Three Acids and a Histidine: Tuning a Nanobody Against a Cyanobacterial Protein

The target is an NAD(P)-binding domain-containing protein from Nostocales, an order of cyanobacteria; the sequence shown may be one domain of it. The binder is a nanobody. Residues of both are numbered sequentially along the chains shown.

Target sequence: MDTPNSLCNLNTGHVIELGIIGLGRMGANMARRLTQAGHTVIGYTCQPQKAGALVQEGAIARGVTSFVELVDALTKPRIIWLMLPAATLNATLHTLMPLLNTDDIVVDGGNSYYIKEKW

Starting nanobody: QVQLQESGGGLVQPGGSLRLSCAASGSNFSSYAFGWYRQDPGKGRELVALISSLGSTNYAGSVKGRFTISRDNAKNTVYLEMSSLKPEDTAVYYCNAQELINYRRVGEFWGQGTQVTVSS

Predicted starting complex, target first:
């Protein structure tokens, strides 16, 4: 909602930074929408060419090919969106969660009902 | 409850190789995620490699393609095979174990560390 004094919304000093794991059709579309809204998206994929293509089109600011790289690239507290098929979620969480701090946030984008502060 | 003991560190020339071992004693080895961390003097610990309880691996960009983490659940041992070593790899290397229940960390354990020195 715009206010009569929306000049505060022209302030470019605040950028929300987040990671997306899963750059399939839905994950890439989420990255595009977040970037269009002014956020910085760091995308994970195991396919470097796909990451490069998404950077080139402006869908993500940076692509990484490991979870360690993703976690290192994000400022704390980290926000990571999972845009994964249900079949891969369990394996992903087993690898990802040991890398995170208590204050980091993981969101299951395939089921918005699981938005949690500390997973 | 697990105790971790690292071994295999030492002095090696650039381009050389080392294999670090982390012997774990205690119960439930197969349910733990393990990691190798390293620490330079005056810096915090940096994650080098992780292997999940399901066997999936992940690496820091600086070591990807040169280091390999593995686990042997029958021997309760985690390994870090290091190749193409560089002076920048000089550090104390620590084994870390994490127990997760419902993806929440309920325990974390550290070894005492083993020194790796890469120098000509």
């Amino acid at each position: 909602m715009d206010t009569p004094n929306s000049l505060c919304n022209l302030n470019t000093g605040h950028v929300i930074e987040l990671g997306i794991i899963g750059l399939g059709r839905m994950g890439a579309n989420m990255a595009r929408r977040l970037t269009q809204a002014g956020h910085t998206v760091i995308g994970y994929t195991c396919q470097p060419q796909k990451a490069g293509a998404l950077v080139q089109e402006g869908a993500i600011a940076r692509g990484v090919t490991s979870f360690v790289e993703l976690v290192d690239a994000l400022t704390k507290p980290r926000i990571i969106w999972l845009m994964l098929p249900a079949a891969t979620l369990n394996a992903t969480l087993h690898t990802l969660m040991p890398l995170l701090n208590t204050d980091d946030i993981v969101v299951d984008g395939g089921n918005s009902y699981y938005i949690k502060e500390k997973w | 409850q697990v105790q971790l003991q690292e071994s295999g560190g030492g002095l090696v020339q650039p381009g050389g190789s080392l294999r670090l071992s982390c012997a774990a004693s205690g119960s439930n080895f197969s349910s733990y995620a393990f990691g190798w961390y390293r620490q330079d003097p005056g810096k915090g610990r940096e994650l080098v490699a992780l292997i999940s309880s399901l066997g999936s691996t992940n690496y820091a960009g600086s070591v990807k393609g040169r280091f390999t983490i593995s686990r042997d659940n029958a021997k309760n041992t985690v390994y870090l095979e290091m190749s193409s070593l560089k002076p920048e790899d000089t550090a104390v290397y620590y084994c870390n174990a994490q127990e997760l229940i419902n993806y929440r960390r309920v325990g974390e354990f550290w070894g005492q560390g083993t020194q790796v020195t890469v120098s000509s």

Every structure and outcome here is computed, not measured: a model predicted each interface and judged the binding from it. Whether any of these designs binds in reality is unknown.

In its predicted pose, the starting nanobody sits on a site built from target residues 65–69, 90–100 and the end of the chain, around W119. Much of that surface is greasy. Binder residues L47 and L50 pack on a patch including V68, P98 and L99, while A33, Q98 and L100 also meet P98. Alongside, S52, S53 and L54 gather around the target's H94. N58 reaches the 66–68 stretch, where its side chain hydrogen-bonds to the backbone of F67 and V68. Y59 uses its own backbone to bond S66, K64 bonds T65, and Y103 bonds N90 and packs on L93.

Each trial below changed the best design so far, called the parent sequence.

The first trial was L100F, in the third binding loop (CDR3), where the binder's leucine packed on the target's M97 and P98. After L100F, the binder was predicted to bind about as before, so the parent sequence stayed. Phenylalanine kept both contacts, though N58 lost its packing on T95. One large greasy side chain probably stood in for another.

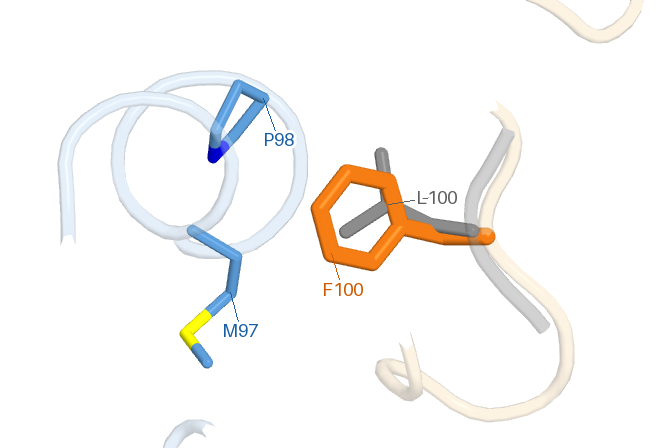
L100F is shown beside target residues M97 and P98, with the old side chain in gray, the new one in orange and the target in blue. The close-ups each come from a single predicted structure, whose polar contacts are dashed; only those that persist from model to model count as bonds in the text.

Next came S56D, in CDR2, where the binder's serine made only light contact with the target's T95. S56D on this binder was predicted to bind the target more tightly, and it became the new parent sequence. The aspartate still touched only lightly, now at A91 and T95. The contacts don't explain the gain; a negative charge may simply suit this edge of the site.

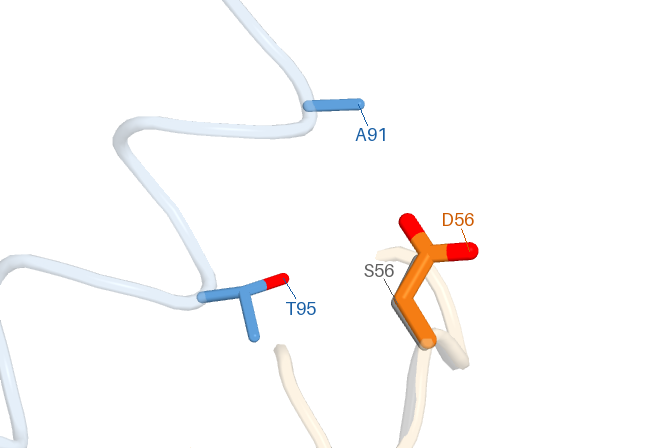
S56D is shown near target residues A91 and T95.

L50I was then tried on the S56D parent. The binder's L50, in CDR2, packed on T95, P98 and L99 of the target. Binding was evaluated for L50I, which was predicted to hurt it, and the mutation was dropped. Isoleucine held on to P98 and L99 but lost T95. The two side chains are equally greasy, so the difference in shape is the likelier cause.

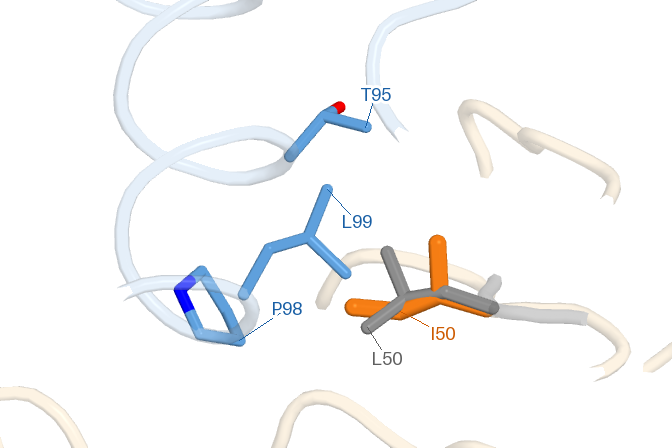
L50I is shown against target residues T95, P98 and L99.

The following trial was Y59N, at the end of CDR2. Y59's listed contact was a hydrogen bond from its own backbone to the target's S66. After Y59N, the binder was expected to bind more loosely, and the parent sequence stayed. That backbone bond survived, but nearby K64 lost its bond to the backbone of T65. Asparagine's much shorter side chain may leave this edge less well supported.

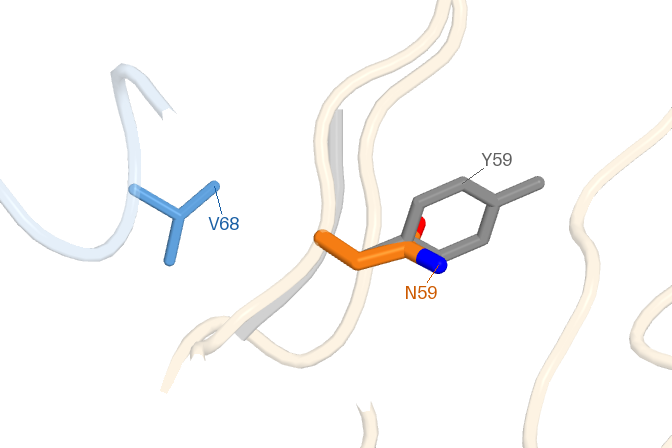
Y59N is shown with target residue V68 nearby.

S53D changed another CDR2 serine. In the parent sequence, the binder's S53 just brushed the target's H94. S53D on this binder was predicted to bind the target more tightly, and it was carried forward alongside S56D. The aspartate formed a hydrogen bond to H94, while Y103 lost its bond to N90. An acid is a natural partner for histidine, which can bond to it and may carry a positive charge.

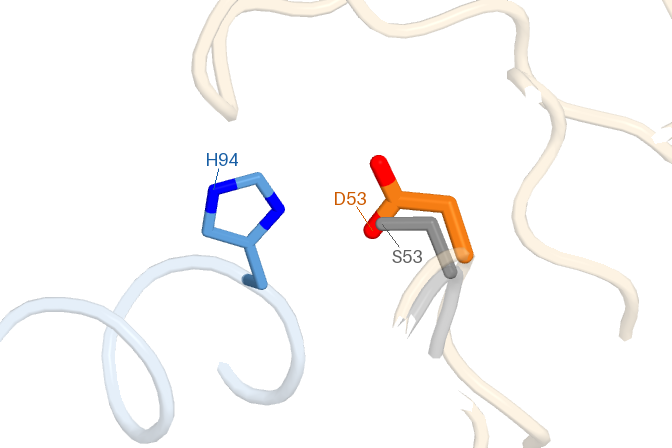
S53D is shown facing target residue H94.

L100I returned to CDR3, where the binder's leucine now packed on P98 alone. Binding was evaluated for L100I, which was predicted to hurt it, so the parent sequence stayed. Isoleucine actually touched more of the target, packing on M97, P98 and W119, though Y103 lost its packing on H94. Contacts alone don't account for the result; isoleucine's branch close to the backbone may fit this loop poorly.

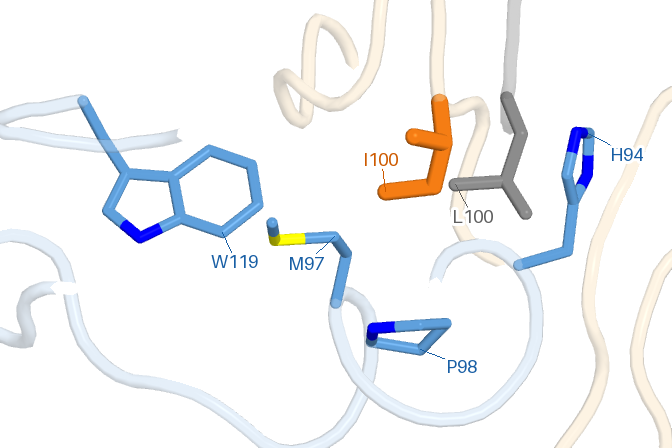
L100I is shown among target residues H94, M97, P98 and W119.

D56R replaced one of the new aspartates, which lightly touched the target's A91 and T95. After D56R, the binder was predicted to bind far more loosely, and D56 was kept. The arginine brushed the same two residues, and Y103 even regained its bond to N90. With so little change in contact, the swap from negative to positive charge is the most plausible reason.

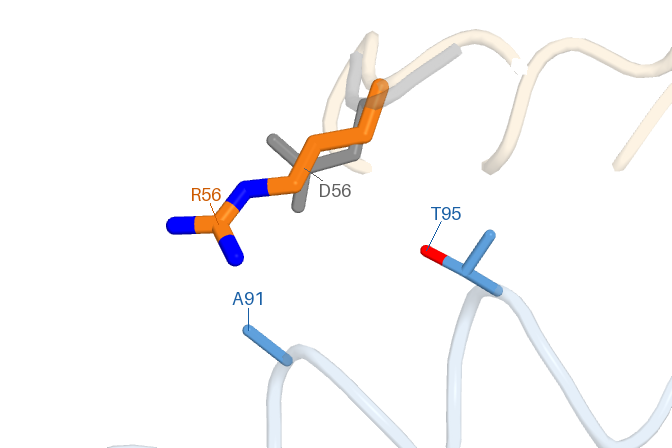
D56R is shown near target residues A91 and T95.

Y59F removed only the hydroxyl from the binder's Y59, whose backbone bonded S66. Y59F on this binder was predicted to bind the target just like the parent sequence, which stayed in place. The backbone bond was unchanged, suggesting that the hydroxyl adds little here.

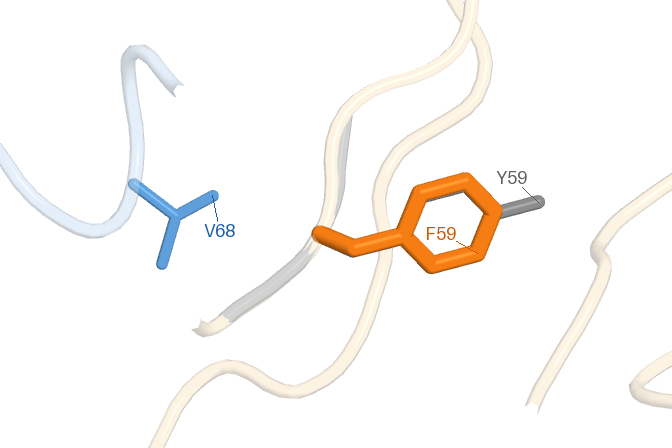
Y59F is shown with target residue V68 nearby.

N58R came next, in CDR2. The binder's N58 packed on S66, F67, V68 and T95, and its side chain bonded the backbone of F67 and V68. Binding was evaluated for N58R, which was predicted to hurt it badly, and the mutation was dropped. Arginine kept its packing on F67 and T95 and bonded T95, but both backbone bonds went. Y59 lost its bond to S66 and K64 one to T65, despite new contacts from Y103 and R104. The longer side chain is probably too big for this spot.

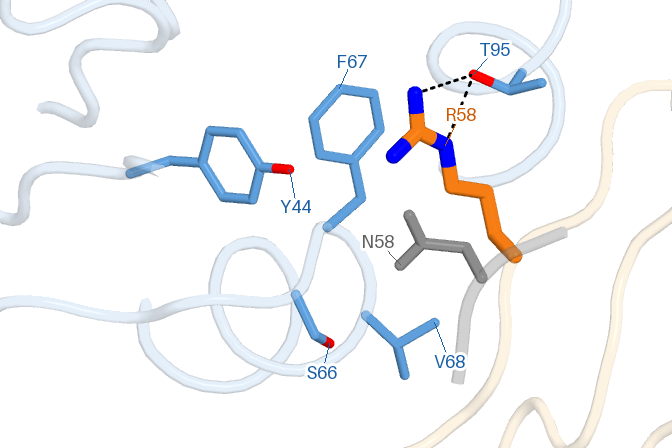
N58R is shown among target residues Y44, S66, F67, V68 and T95.

N58D was a gentler change at the same position, with the same asparagine contacts at stake. After N58D, the binder was predicted to bind more tightly, and it became the new parent sequence, joining S56D and S53D. The aspartate gave up T95 but kept its packing on S66, F67 and V68 and both backbone bonds, while Y103 regained its bond to N90. Aspartate is nearly the same size as asparagine, and its charge may strengthen those bonds.

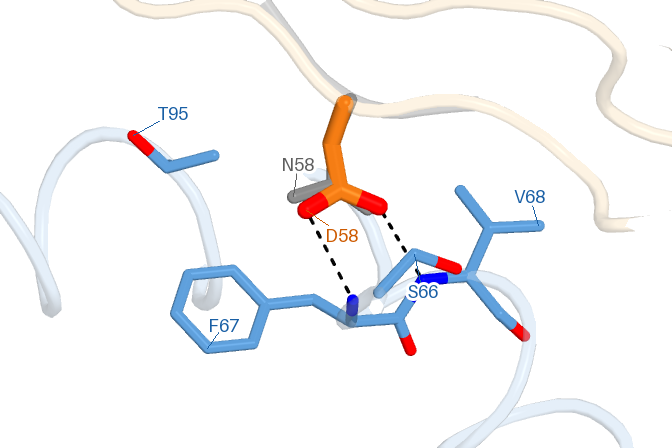
N58D is shown against target residues S66, F67, V68 and T95.

R104S tested a CDR3 arginine that, in this parent sequence, had no steady contact with the target. R104S on this binder was predicted to bind the target just like the parent sequence, which was retained. The serine lightly touched K118 and W119. An arginine with no settled partner probably had little to lose.

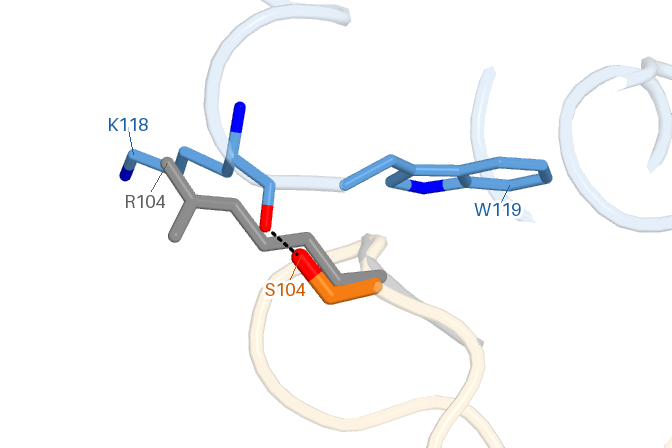
R104S is shown near target residues K118 and W119.

S52F put a large ring in CDR2, where the binder's small serine packed on H94. Binding was evaluated for S52F, which was predicted to hurt it badly, and S52 stayed. The model could not place this variant with any confidence, so there are no new contacts to read. The likeliest problem is bulk where the parent sequence has very little.

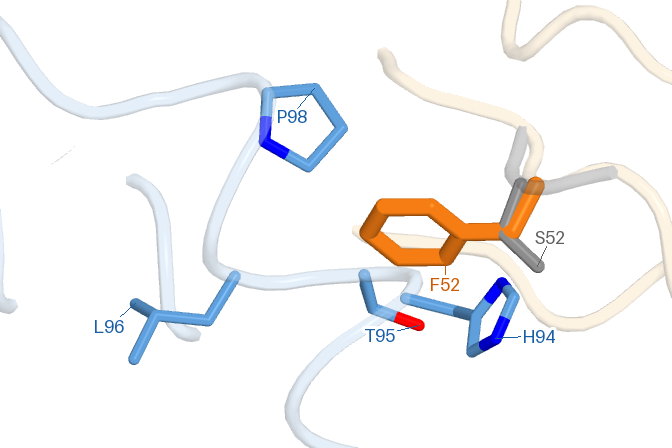
S52F is laid onto the earlier design's pose, near target residues H94, T95, L96 and P98.

D58Y went back to the position beside the 66–68 stretch, where the binder's aspartate packed on S66, F67 and V68 and bonded the backbone of the latter two. After D58Y, the binder was predicted to bind far more loosely, and the mutation was discarded. Again the model settled on no trustworthy placement. Tyrosine is much larger than aspartate and probably cannot share the same space.

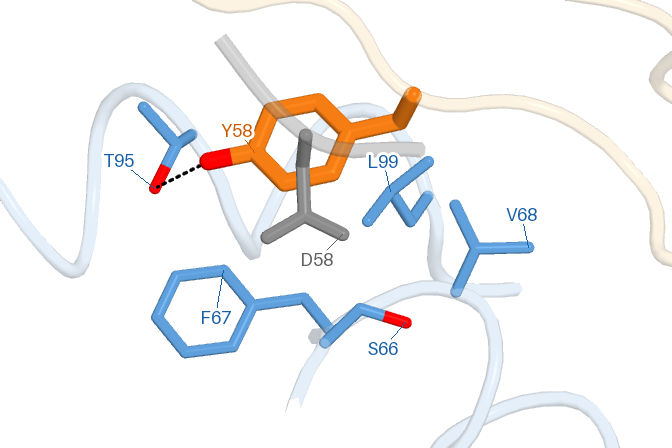
D58Y is shown among target residues S66, F67, V68, T95 and L99.

S52V offered a smaller change than phenylalanine at the serine that packed on H94. S52V on this binder was predicted to bind the target far more loosely, so the parent sequence stayed. Valine still packed on H94, and Y103 picked up M97 but lost its bond to N90. The binder's E46 also ended up near the target's D72, a pairing of like charges. Even valine's modest extra bulk may be too much here.

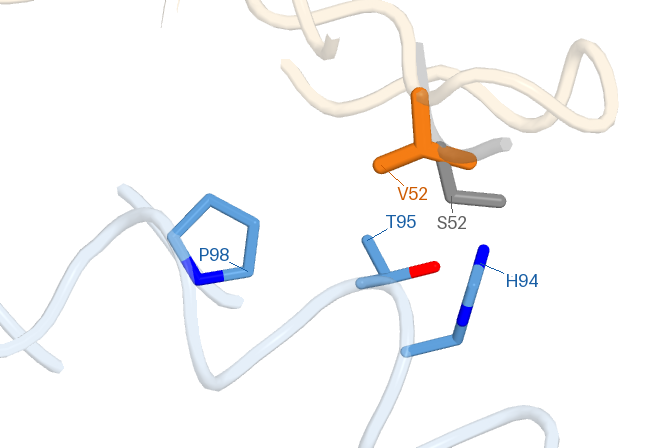
S52V is shown near target residues H94, T95 and P98.

L100P tested a rigid residue in CDR3, in place of the leucine that packed on M97 and P98. Binding was evaluated for L100P, which was predicted to hurt it badly, and L100 was kept. Proline packed on H94 instead. I101 moved onto L93 and H94, while Y103 lost its bond to N90 and its packing on L93 and H94. Proline restricts the backbone, so it may have reshaped the loop.

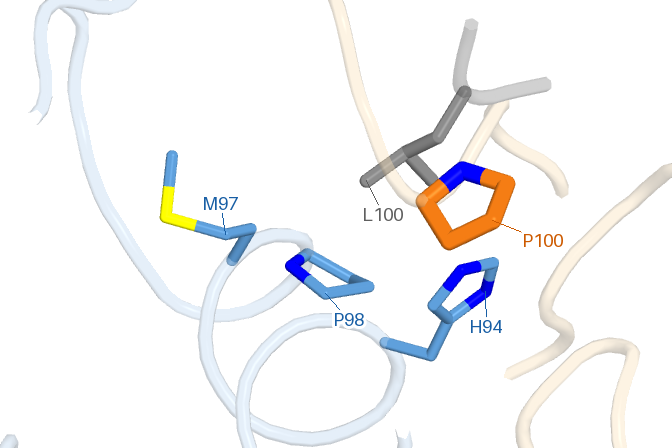
L100P is shown among target residues H94, M97 and P98.

Y59Q gave the tyrosine position a polar side chain without a ring; the parent's contact was still the backbone bond to S66. After Y59Q, the binder was predicted to bind about as before, and the parent sequence stayed. The bond to S66 held, and R105 gained one to the backbone of P98. Glutamine is longer than asparagine, which may be enough to support this edge.

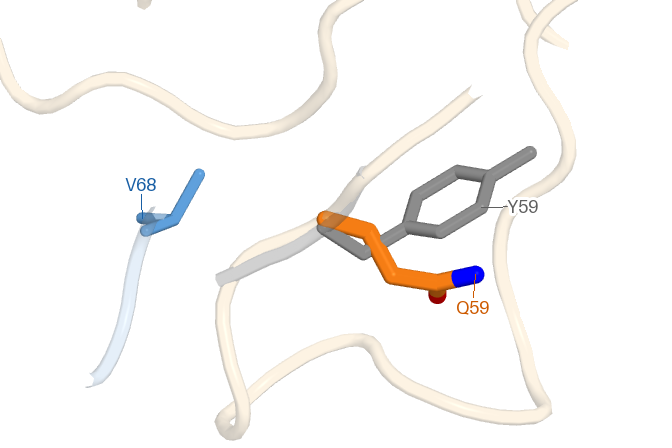
Y59Q is shown with target residue V68 nearby.

Y103Q altered the CDR3 tyrosine that bonded N90 and packed on N90, L93 and H94. Y103Q on this binder was predicted to bind the target more loosely, and Y103 was retained. Glutamine packed only on L93. It has no aromatic ring to spread across the neighboring residues, which probably explains the loss.

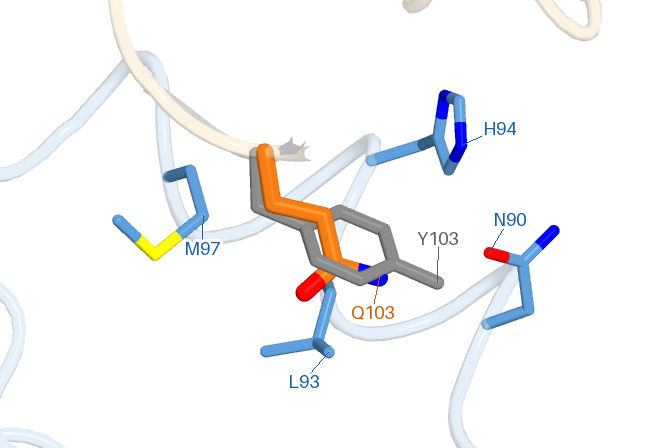
Y103Q is shown among target residues N90, L93, H94 and M97.

D58F tried a greasy ring in place of the aspartate that held S66, F67 and V68. Binding was evaluated for D58F, which was predicted to hurt it badly, and D58 stayed. No reliable placement emerged. Phenylalanine is bulky and cannot make the side-chain hydrogen bonds that aspartate made to the target's backbone.

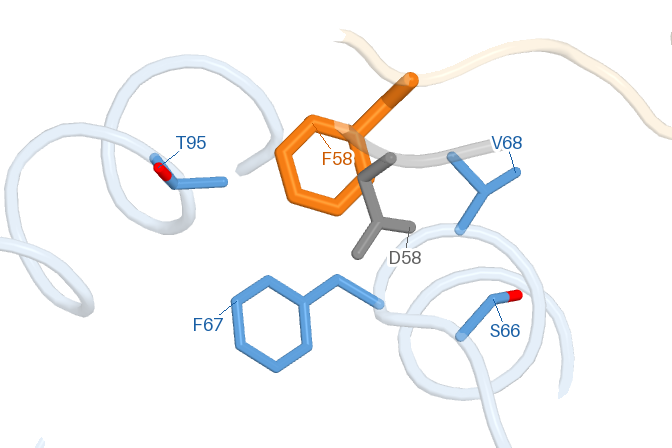
D58F is shown among target residues S66, F67, V68 and T95.

L100F was then repeated, this time on the parent sequence carrying all three aspartates, where L100 packed on M97 and P98. After L100F, the binder was again predicted to bind about as before, so the leucine stayed. Phenylalanine added W119 to those two contacts, but Y103 lost its packing on H94. The gain and the loss may roughly cancel.

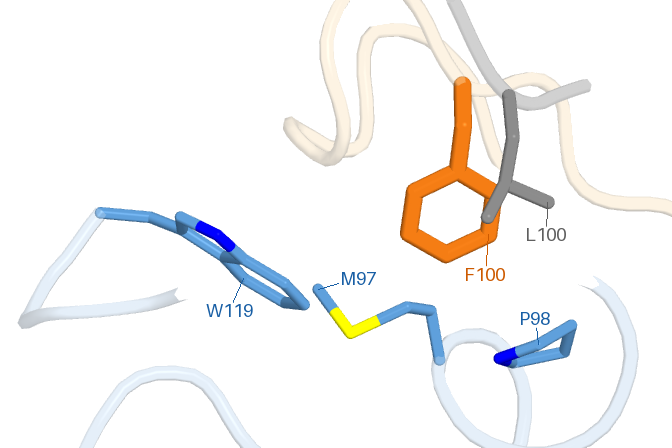
L100F on the later parent sequence is shown beside target residues M97, P98 and W119.

The best design overall therefore carries S53D + S56D + N58D, and it was predicted to bind far more tightly than the starting nanobody.

Best design: QVQLQESGGGLVQPGGSLRLSCAASGSNFSSYAFGWYRQDPGKGRELVALISDLGDTDYAGSVKGRFTISRDNAKNTVYLEMSSLKPEDTAVYYCNAQELINYRRVGEFWGQGTQVTVSS

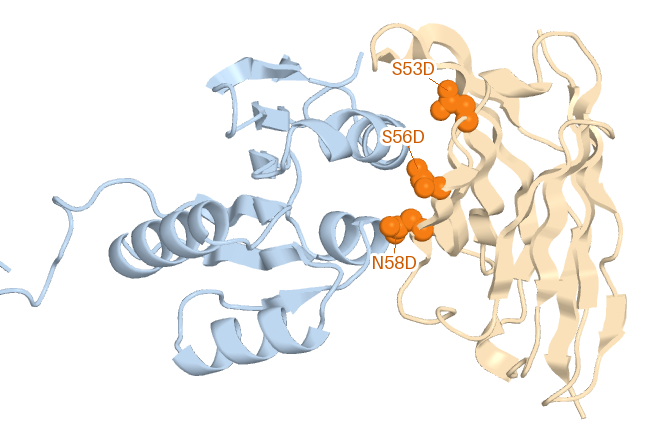
The whole final complex is shown with the target in pale blue, the binder in pale orange and the side chains that differ from the start as orange spheres.

What does this target want from a binder? The predictions favor acids at three CDR2 positions, each of which helped when added alone. At 58, a compact side chain that bonds the backbone of F67 and V68 matters most: aspartate beat asparagine, while arginine, tyrosine and phenylalanine all did much worse. At 53, aspartate pairs with H94, though no other replacement was tried. At 56, aspartate was favored and arginine strongly disfavored, which points to charge, although the contacts name no clear partner.

Around these acids, the predictions favor a snug, greasy core. Position 50 prefers leucine to isoleucine against T95, P98 and L99. Position 100 accepts leucine or phenylalanine against M97 and P98, but not isoleucine or, especially, proline. Position 103 favors tyrosine over glutamine, for its reach across N90, L93 and H94. Position 52, beside H94, should stay a small serine, since both valine and phenylalanine were heavily penalized.

Other positions look more forgiving. At 59, tyrosine, phenylalanine and glutamine were predicted to be equivalent, with only the shorter asparagine falling behind. At 104, serine did as well as arginine. A33, L47, L54, K64 and Q98 also contact the target in the final model, but they were never varied, so their importance remains an open question.